The target is a bacterial EVE domain-containing protein. The site is a largely helical surface mixing charged and hydrophobic side chains, and the binder is an antibody Fv, numbered sequentially along each chain. All structures and outcomes here are computed, and none comes from an experiment.

Target sequence: MKPIRVFLLKGKESMIDHVKSIQTLGCAYWKKSRNKKLEVGDICYLYLIGKGHYQVRYRLEVVDTSCVREDSSCWITPFQADENCYKLIPTFTMYEGKELSLDTLEEIGINRHTQFKELNEFQEDFLNKYFE

Starting design, the first baseline: VH: DVQLVESGGGLVQPGGSRKLSCAASGFTFSKYGMHWVRQAPEMGLEWVAYISDDGLRTYYGDTVKGRFTISRDNPKNTLFLQMTSLRSEDTAMYYCARTGSPRVKENPFFQYWGQGTSVTVSS VL: NIMLTQSPSSLAVSAGERVTMSCKSTQSLFIRILNKNPLAWYQQKPGQSPKLLIYWGSNRASGVPDRFTGSGSGTDFTLTINSVQPEDLAVYYCHQALDGNTFGGGTKLEIK

In silico complex, binder last:
């Protein structure tokens, strides 16, 4: 059995409505970058910036590392096609509370400027409680 | 009584490999995450690795990441540390440790320790 | 990374004296939502494995004598031994469990 990797991922709602994507398409798409090397089975806790969120809202699983993004209807800015994206699906319903703010993340050792970070055992256990 | 007994230490050459074992008894092993912690001669303590109760999540200290693999066999109540690419800096007493509670956020501290097993990396 | 600095590195006292030792963290360990600091103290007597003394900054572990007291919050923590006994000869380590697991360098206590 391969170990599961667990990350914090921040997403801005200013370009793409990620909540709309997850709720209407059942998934979110993520552009690859040098600093985000994801694999199928990786878990990402998604912190949303904007639209009154400013909270960790989703626990996502990476299910595809080379897909065509199909979320054009969810883009706020002009859509940019990409045939080599990550595809992530929710593993639980959206967290709608107020406890998973940036202040809370900092208190459990996640730097406020971190956009992507592999979580340690304490941080993962802390966040997992909010997603069953 | 909770009891943790390490074994598998010894002398090994640089670049070599060694697998440590920790036999657990006196508690429901499969309900607890487990740790390895080491102590170089005349030095302080250094955390090495963690494995979750079901074995699906693992975390490593920066000095061993990529070289050491933590694993467990729950039916046999045994924790393992597979060490590879050993360096002189890995010379230490290796302890297995259990936290105070099954949930990390409730008590993540090392309540129970084994007696340790010594690994010496020398040419 | 969170670093822990212990001071003094060593000290020697007579039995019955009060001892204080310090552990300082490079960042605050206080978790407001839990109202707790993930900091512990361990005692390691010569030739023995470490033994948990204090957890969550100030809680005594089972079987630990009342003379051991943990205090402090945030970045500054103190272990106090109110009346040192000969059997307290040991190295004392602090440990943070907030981000990874880091130990201080230790404080060696000797009895004159």
């Amino acid at each position: 059995m391969k170990p599961i990797r667990v990350f914090l991922l921040k997403g801005k709602e200013s370009m793409i409505d990620h909540v709309k994507s997850i709720q209407t398409l059942g998934c979110a798409y993520w552009k690859k970058s040098r600093n985000k090397k994801l694999e199928v089975g990786d878990i990402c806790y998604l912190y949303l910036i904007g639209k009154g969120h400013y909270q960790v809202r989703y626990r996502l699983e990476v299910v595809d590392t080379s897909c065509v993004r199909e979320d054009s209807s969810c883009w706020i800015t002009p859509f940019q096609a990409d045939e080599n994206c990550y595809k992530l699906i929710p593993t639980f319903t959206m967290y709608e509370g107020k406890e998973l703010s940036l202040d809370t993340l900092e208190e459990i050792g996640i730097n406020r400027h971190t956009q992507f970070k592999e979580l340690n055992e304490f941080q993962e256990d802390f966040l997992n409680k909010y997603f069953e | 009584d909770v009891q943790l007994v390490e074994s598998g230490g010894g002398l090994v050459q640089p670049g070599g490999s060694r697998k440590l074992s920790c036999a657990a008894s006196g508690f429901t092993f499969s309900k607890y995450g487990m740790h390895w912690v080491r102590q170089a001669p005349e030095m302080g303590l250094e955390w090495v690795a963690y494995i979750s109760d079901d074995g699906l999540r693992t975390y490593y200290g920066d000095t061993v990441k990529g070289r050491f693999t933590i694993s467990r066999d729950n039916p046999k109540n045994t924790l393992f540390l597979q060490m590879t690419s050993l360096r002189s800096e890995d010379t230490a007493m290796y302890y297995c440790a259990r936290t105070g509670s099954p949930r990390v956020k409730e008590n993540p501290f090392f309540q129970y320790w084994g007696q340790g097993t010594s690994v010496t990396v020398s040419s | 990374n969170i670093m822990l600095t212990q001071s003094p590195s060593s000290l020697a006292v007579s039995a019955g004296e009060r001892v204080t030792m310090s552990c300082k963290s490079t960042q605050s360990l206080f978790i407001r939502i839990l109202n707790k600091n993930p900091l512990a103290w361990y005692q390691q007597k010569p030739g023995q494995s470490p033994k948990l003394l204090i957890y969550w900054g100030s809680n005594r572990a089972s079987g630990v004598p009342d003379r051991f007291t943990g205090s402090g919050s945030g970045t500054d923590f103190t272990l106090t031994i109110n009346s040192v006994q000969p059997e307290d000869l040991a190295v004392y380590y602090c440990h943070q469990a907030l981000d990874g697991n880091t130990f201080g360098g230790g404080t060696k206590l000797e009895i004159k």

## Trial 1: Light-chain R32S

Would light-chain R32S loosen the binder's grip? No, its predicted grip tightens. Arginine lies against target Glu107 and forms a salt bridge with it. Serine keeps the backbone hydrogen bond to that glutamate and replaces the bridge with another hydrogen bond, suggesting that a small polar group suffices. The edit joins the baseline.

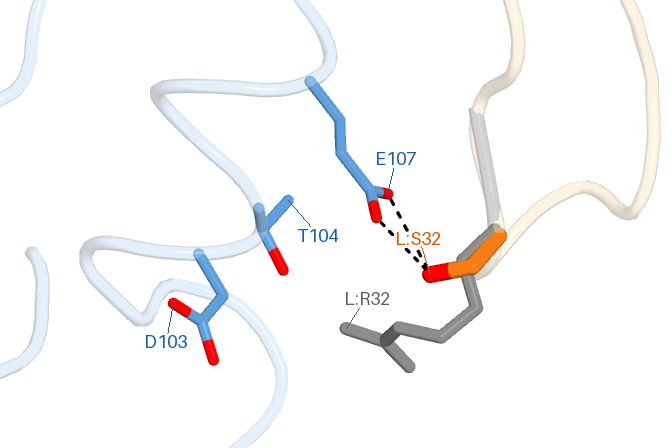
Light-chain R32S near target Thr104 and Glu107, with the old side chain gray, the new one orange and target residues blue. Only one of the repeated predictions is pictured each time, with dashes for its possible hydrogen bonds; a bond that most other predictions lack is treated as absent in the text.

## Trial 2: Heavy-chain R103Y, light-chain N101R

Is the variant with heavy-chain R103Y and light-chain N101R a worse binder? No, it is predicted to be better. Tyrosine gives up salt bridges to target Asp125 and Glu132 and rests against Lys129. The new light-chain arginine turns a hydrogen bond with target Glu121 into a salt bridge. Both edits carry forward, though this trial cannot separate their effects.

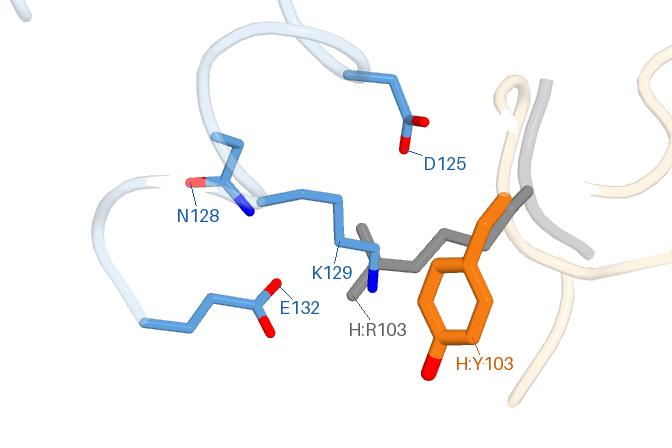
Heavy-chain R103Y near target Asp125, Lys129 and Glu132.

## Trial 3: Light-chain R101P

Does light-chain R101P improve binding? No, the computed effect is roughly neutral. Proline loses the salt bridge and only grazes target Glu121, so that charge pair appears dispensable. The baseline keeps arginine.

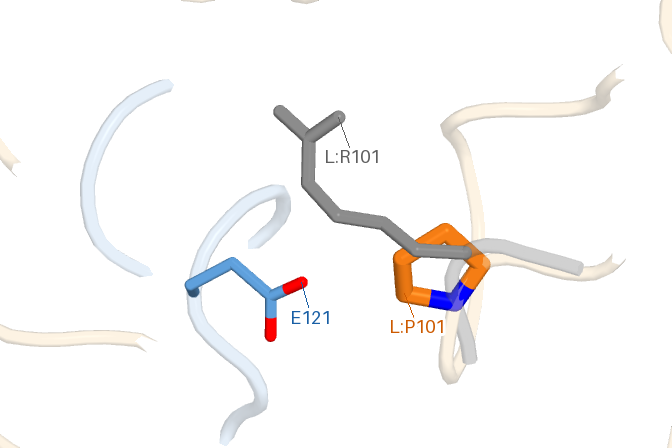
Light-chain R101P beside target Glu121.

## Trial 4: Light-chain F30I and I33H

Would light-chain F30I and I33H cost the binder grip? Yes, its modelled grip loosens greatly. Position 30 scarcely reaches target Glu107 either way. Histidine at 33 keeps isoleucine's contact with target Phe126 but loses Thr104, while light-chain Ile31 and Leu34 lose target Ile108 and Phe126, respectively. The pair may disturb this loop's hydrophobic fit, and is dropped.

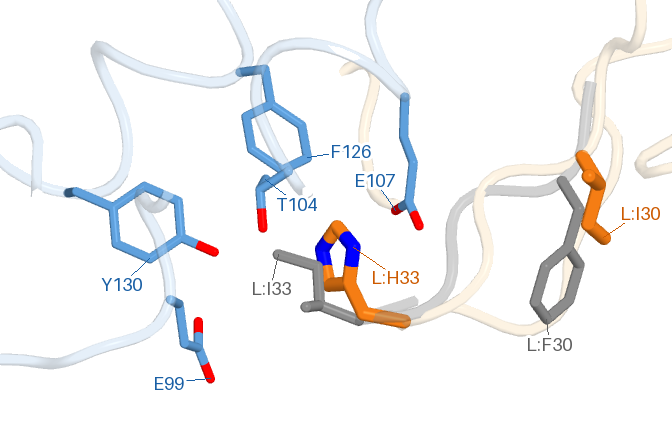
Light-chain F30I and I33H near target Thr104, Glu107 and Phe126.

## Trial 5: Heavy-chain Y59V

Does the heavy-chain Y59V variant bind worse than the baseline? Yes, it is predicted to be far worse. Tyrosine lies against target Asn120 and Glu121, whereas valine, probably too short, only brushes Glu121. Heavy-chain Arg57 gains a salt bridge to target Glu118, evidently without compensating. Tyrosine stays.

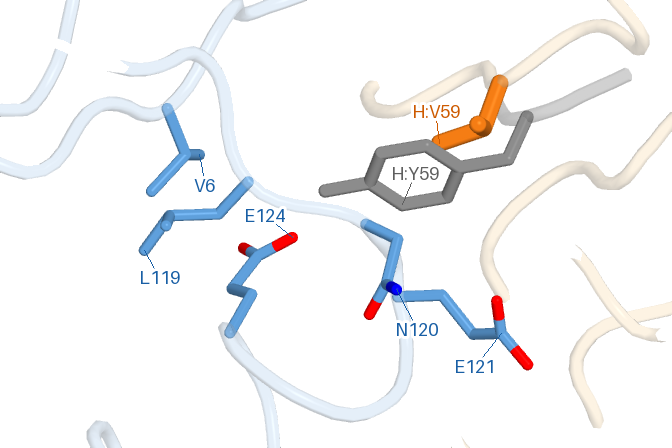
Heavy-chain Y59V near target Asn120 and Glu121.

## Trial 6: Heavy-chain K105A, light-chain R101N

Do heavy-chain K105A and light-chain R101N improve binding? No, predicted binding worsens. Alanine keeps lysine's contact with target Phe126 and adds Phe122 and Asp125, but loses Lys129 and a hydrogen bond to Tyr130. Asparagine trades the salt bridge with target Glu121 for a hydrogen bond. Either edit could be responsible, and neither is kept.

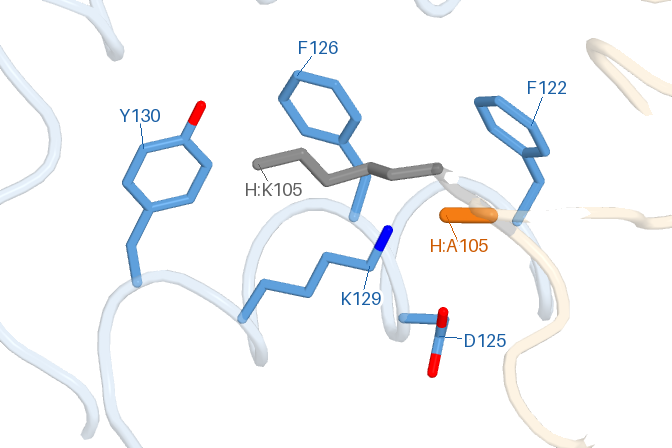
Heavy-chain K105A among target Asp125, Phe126, Lys129 and Tyr130.

## Trial 7: Heavy-chain R57G and P102D, light-chain A97K

Would heavy-chain R57G and P102D with light-chain A97K weaken the grip? Yes, the predicted loss is large. In the baseline, heavy-chain Arg57 forms a salt bridge with target Glu124, while the other two positions skim Asp125 and Phe122. The variant cannot be placed reliably, so its contacts are unknown. Removing the bridge, or putting charges beside an acid and a hydrophobic ring, might contribute. The baseline stands.

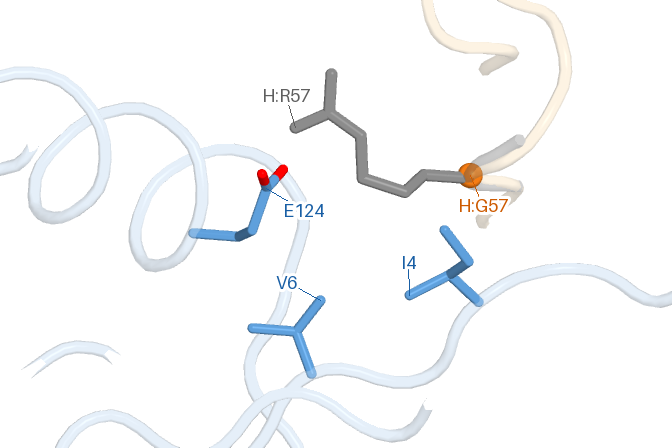
Heavy-chain R57G near target Ile4, Val6 and Glu124, with the variant laid onto the baseline's pose.

## Trial 8: Heavy-chain Y59N

Is the heavy-chain Y59N variant a poorer binder? Yes, it is computed to be worse. Asparagine still touches target Asn120 but replaces tyrosine's packing against Glu121 with a hydrogen bond to its backbone. Alongside the valine result, this suggests that the broad aromatic ring matters. Tyrosine is retained.

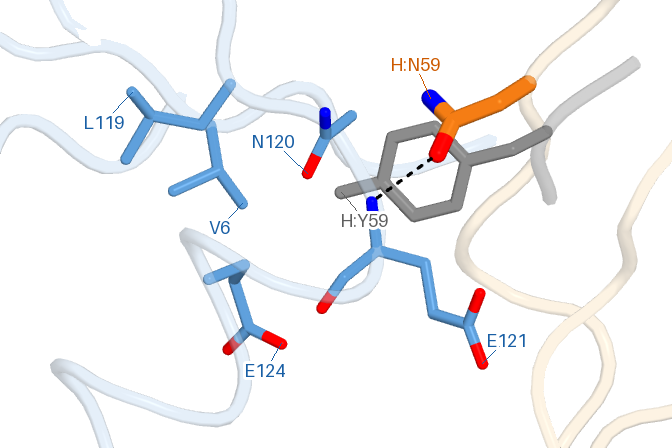
Heavy-chain Y59N near target Asn120 and Glu121.

## Trial 9: Heavy-chain Y50W

Does heavy-chain Y50W strengthen binding? No, it weakens predicted binding. Both rings rest on target Glu121, but contacts shift elsewhere, and heavy-chain Val104 loses target Phe126. Tryptophan's bulk may nudge the interface, although the contacts give no clear cause. The edit is dropped.

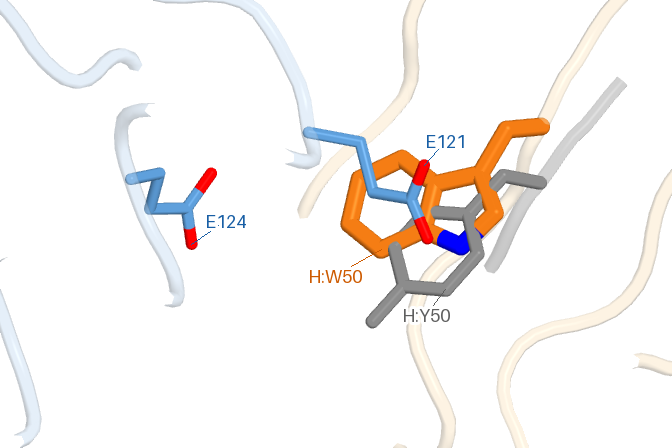
Heavy-chain Y50W beside target Glu121 and Glu124.

## Trial 10: Heavy-chain Y103R

Would the heavy-chain Y103R variant lose grip? No, its grip is expected to tighten. Tyrosine leans on target Lys129, whereas the restored arginine pairs with the acidic Asp125 and Glu132. This becomes the baseline. It differs from the Trial 1 design only by light-chain N101R, which therefore earns the credit for the gain in Trial 2.

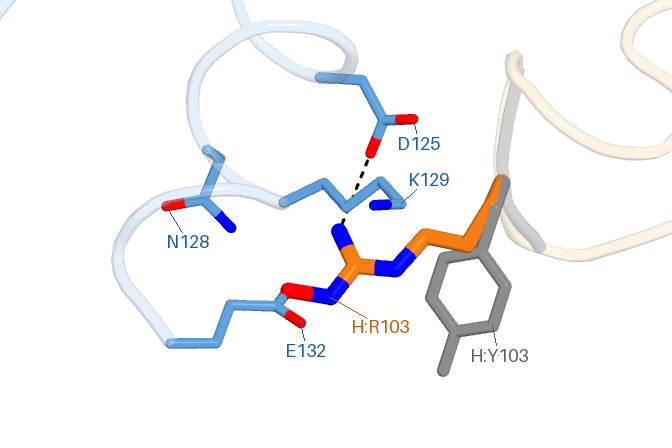
Heavy-chain Y103R near target Asp125, Lys129 and Glu132.

## Trial 11: Heavy-chain V104P

Is the heavy-chain V104P variant worse at binding? Yes, it is predicted to be worse. Valine contacts target Phe122, Asp125 and Phe126. Proline sits against Glu121 and Asp125, giving up both rings and a backbone hydrogen bond to Asp125. Reduced cover of the aromatic patch may explain the loss. The baseline is unchanged.

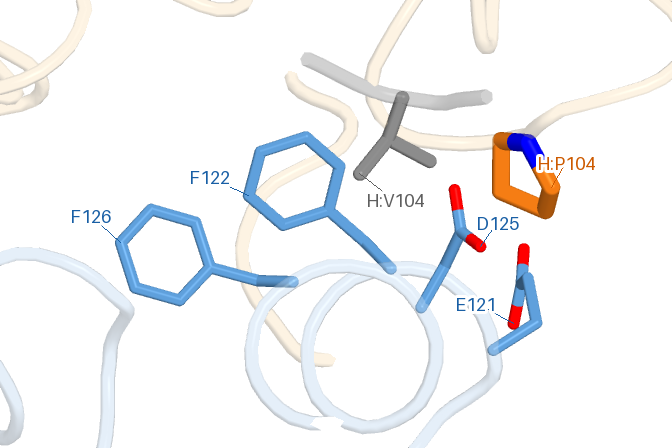
Heavy-chain V104P among target Glu121, Phe122, Asp125 and Phe126.

## Trial 12: Heavy-chain T58Q, V104P and K105T

Do heavy-chain T58Q, V104P and K105T together improve binding? Yes, modelled binding improves. Glutamine settles against target Pro3, which threonine hardly reaches. Proline again leaves target Phe122 and Phe126, but heavy-chain Thr105 now covers both. It also hydrogen-bonds to target Asp125 and Lys129, where the old lysine puts positive charge near Lys129. This may offset proline's cost, though no variant isolates it. All three edits enter the baseline.

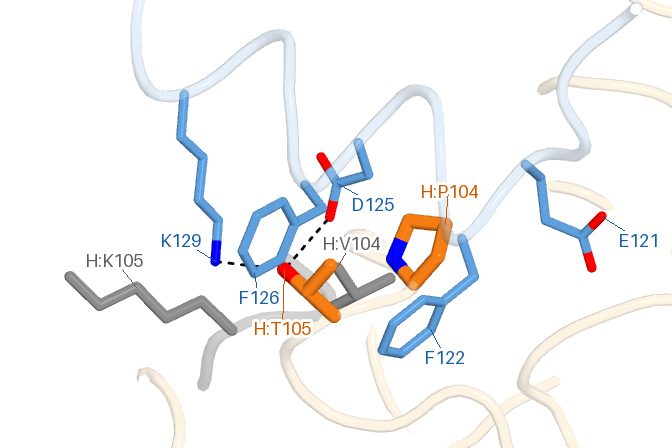
Heavy-chain K105T and V104P near target Phe122, Asp125, Phe126 and Lys129.

## Trial 13: Heavy-chain R57V, light-chain R101Y

Would heavy-chain R57V with light-chain R101Y loosen the grip? Yes, the computed grip weakens. Valine loses arginine's salt bridge to target Glu124 and most of its packing against Ile4, Val6 and Glu124. Tyrosine swaps the salt bridge with target Glu121 for a hydrogen bond and packing. Since light-chain position 101 tolerates proline, R57V is the likelier cause, though unproven. Neither is kept.

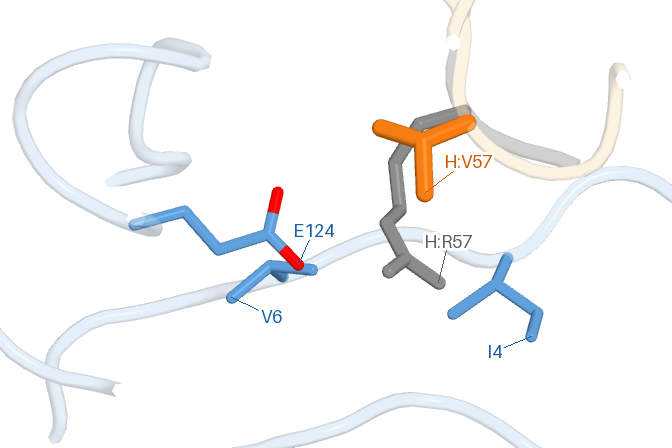
Heavy-chain R57V near target Ile4, Val6 and Glu124.

## Trial 14: Light-chain I31L and L98F

Do light-chain I31L and L98F make a worse binder? Yes, the prediction is far worse. Both positions still touch target Phe122, but 31 loses Ile108 and 98 loses Gly109. Light-chain Asp99 also loses its bonds to target Lys117 and Gln123. Both edits preserve hydrophobic character, so shape probably matters here. The baseline stands.

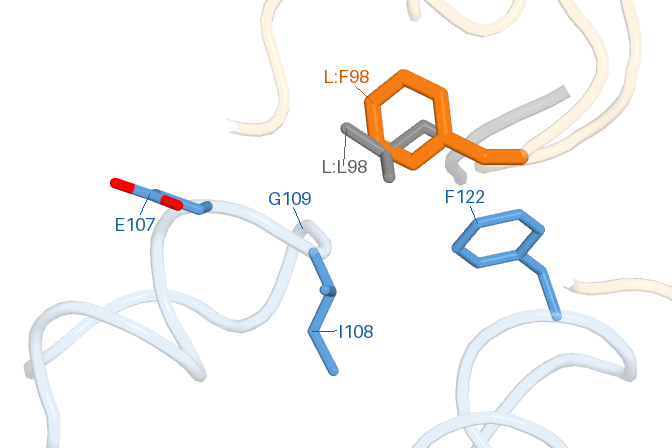
Light-chain L98F near target Ile108, Gly109 and Phe122.

## Trial 15: Heavy-chain R103L

Does heavy-chain R103L improve binding? No, predicted binding is about the same. Leucine gives up the salt bridges to target Asp125 and Glu132 and makes little contact. The gain in Trial 10 may thus owe more to removing tyrosine than to restoring charge. Arginine stays.

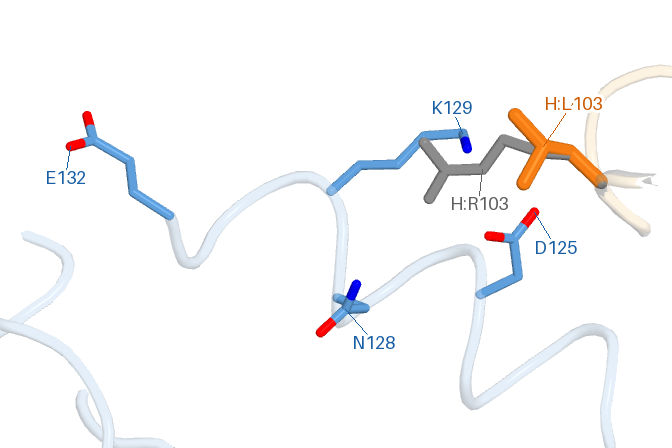
Heavy-chain R103L near target Asp125, Lys129 and Glu132.

## What the predictions favor

The best design comes from Trial 12 and is predicted to bind far better than the start, with a confidently modelled interface. It carries heavy-chain T58Q, V104P and K105T, and light-chain R32S and N101R.

Final design: VH: DVQLVESGGGLVQPGGSRKLSCAASGFTFSKYGMHWVRQAPEMGLEWVAYISDDGLRQYYGDTVKGRFTISRDNPKNTLFLQMTSLRSEDTAMYYCARTGSPRPTENPFFQYWGQGTSVTVSS VL: NIMLTQSPSSLAVSAGERVTMSCKSTQSLFISILNKNPLAWYQQKPGQSPKLLIYWGSNRASGVPDRFTGSGSGTDFTLTINSVQPEDLAVYYCHQALDGRTFGGGTKLEIK

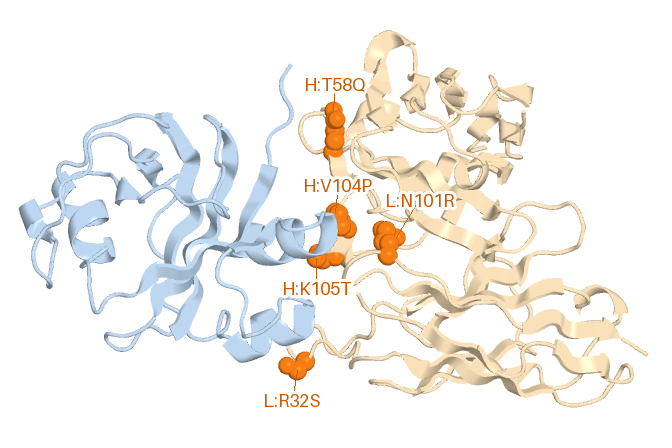
The final complex, with the target pale blue, the binder pale orange and side chains that differ from the start as orange spheres.

The predictions favor closely fitted hydrophobic cover of target Ile108, Phe122 and Phe126, supplied by light-chain Ile31, Leu34 and Leu98 and by heavy-chain Thr105, which adds hydrogen bonds. Around target Glu121 and Glu124, they favor tyrosines at heavy-chain 50 and 59 and probably a long, positive side chain at 57. Light-chain 32 suits a small, polar serine. Arginine serves at light-chain 101 and heavy-chain 103, although neither position seems to need its salt bridges.

They disfavor shrinking heavy-chain Tyr59, enlarging heavy-chain Tyr50, placing tyrosine at heavy-chain 103, and the paired swaps tried among the light-chain hydrophobic residues. Proline at heavy-chain 104 is disfavored alone, and is part of a predicted gain only alongside heavy-chain Gln58 and Thr105.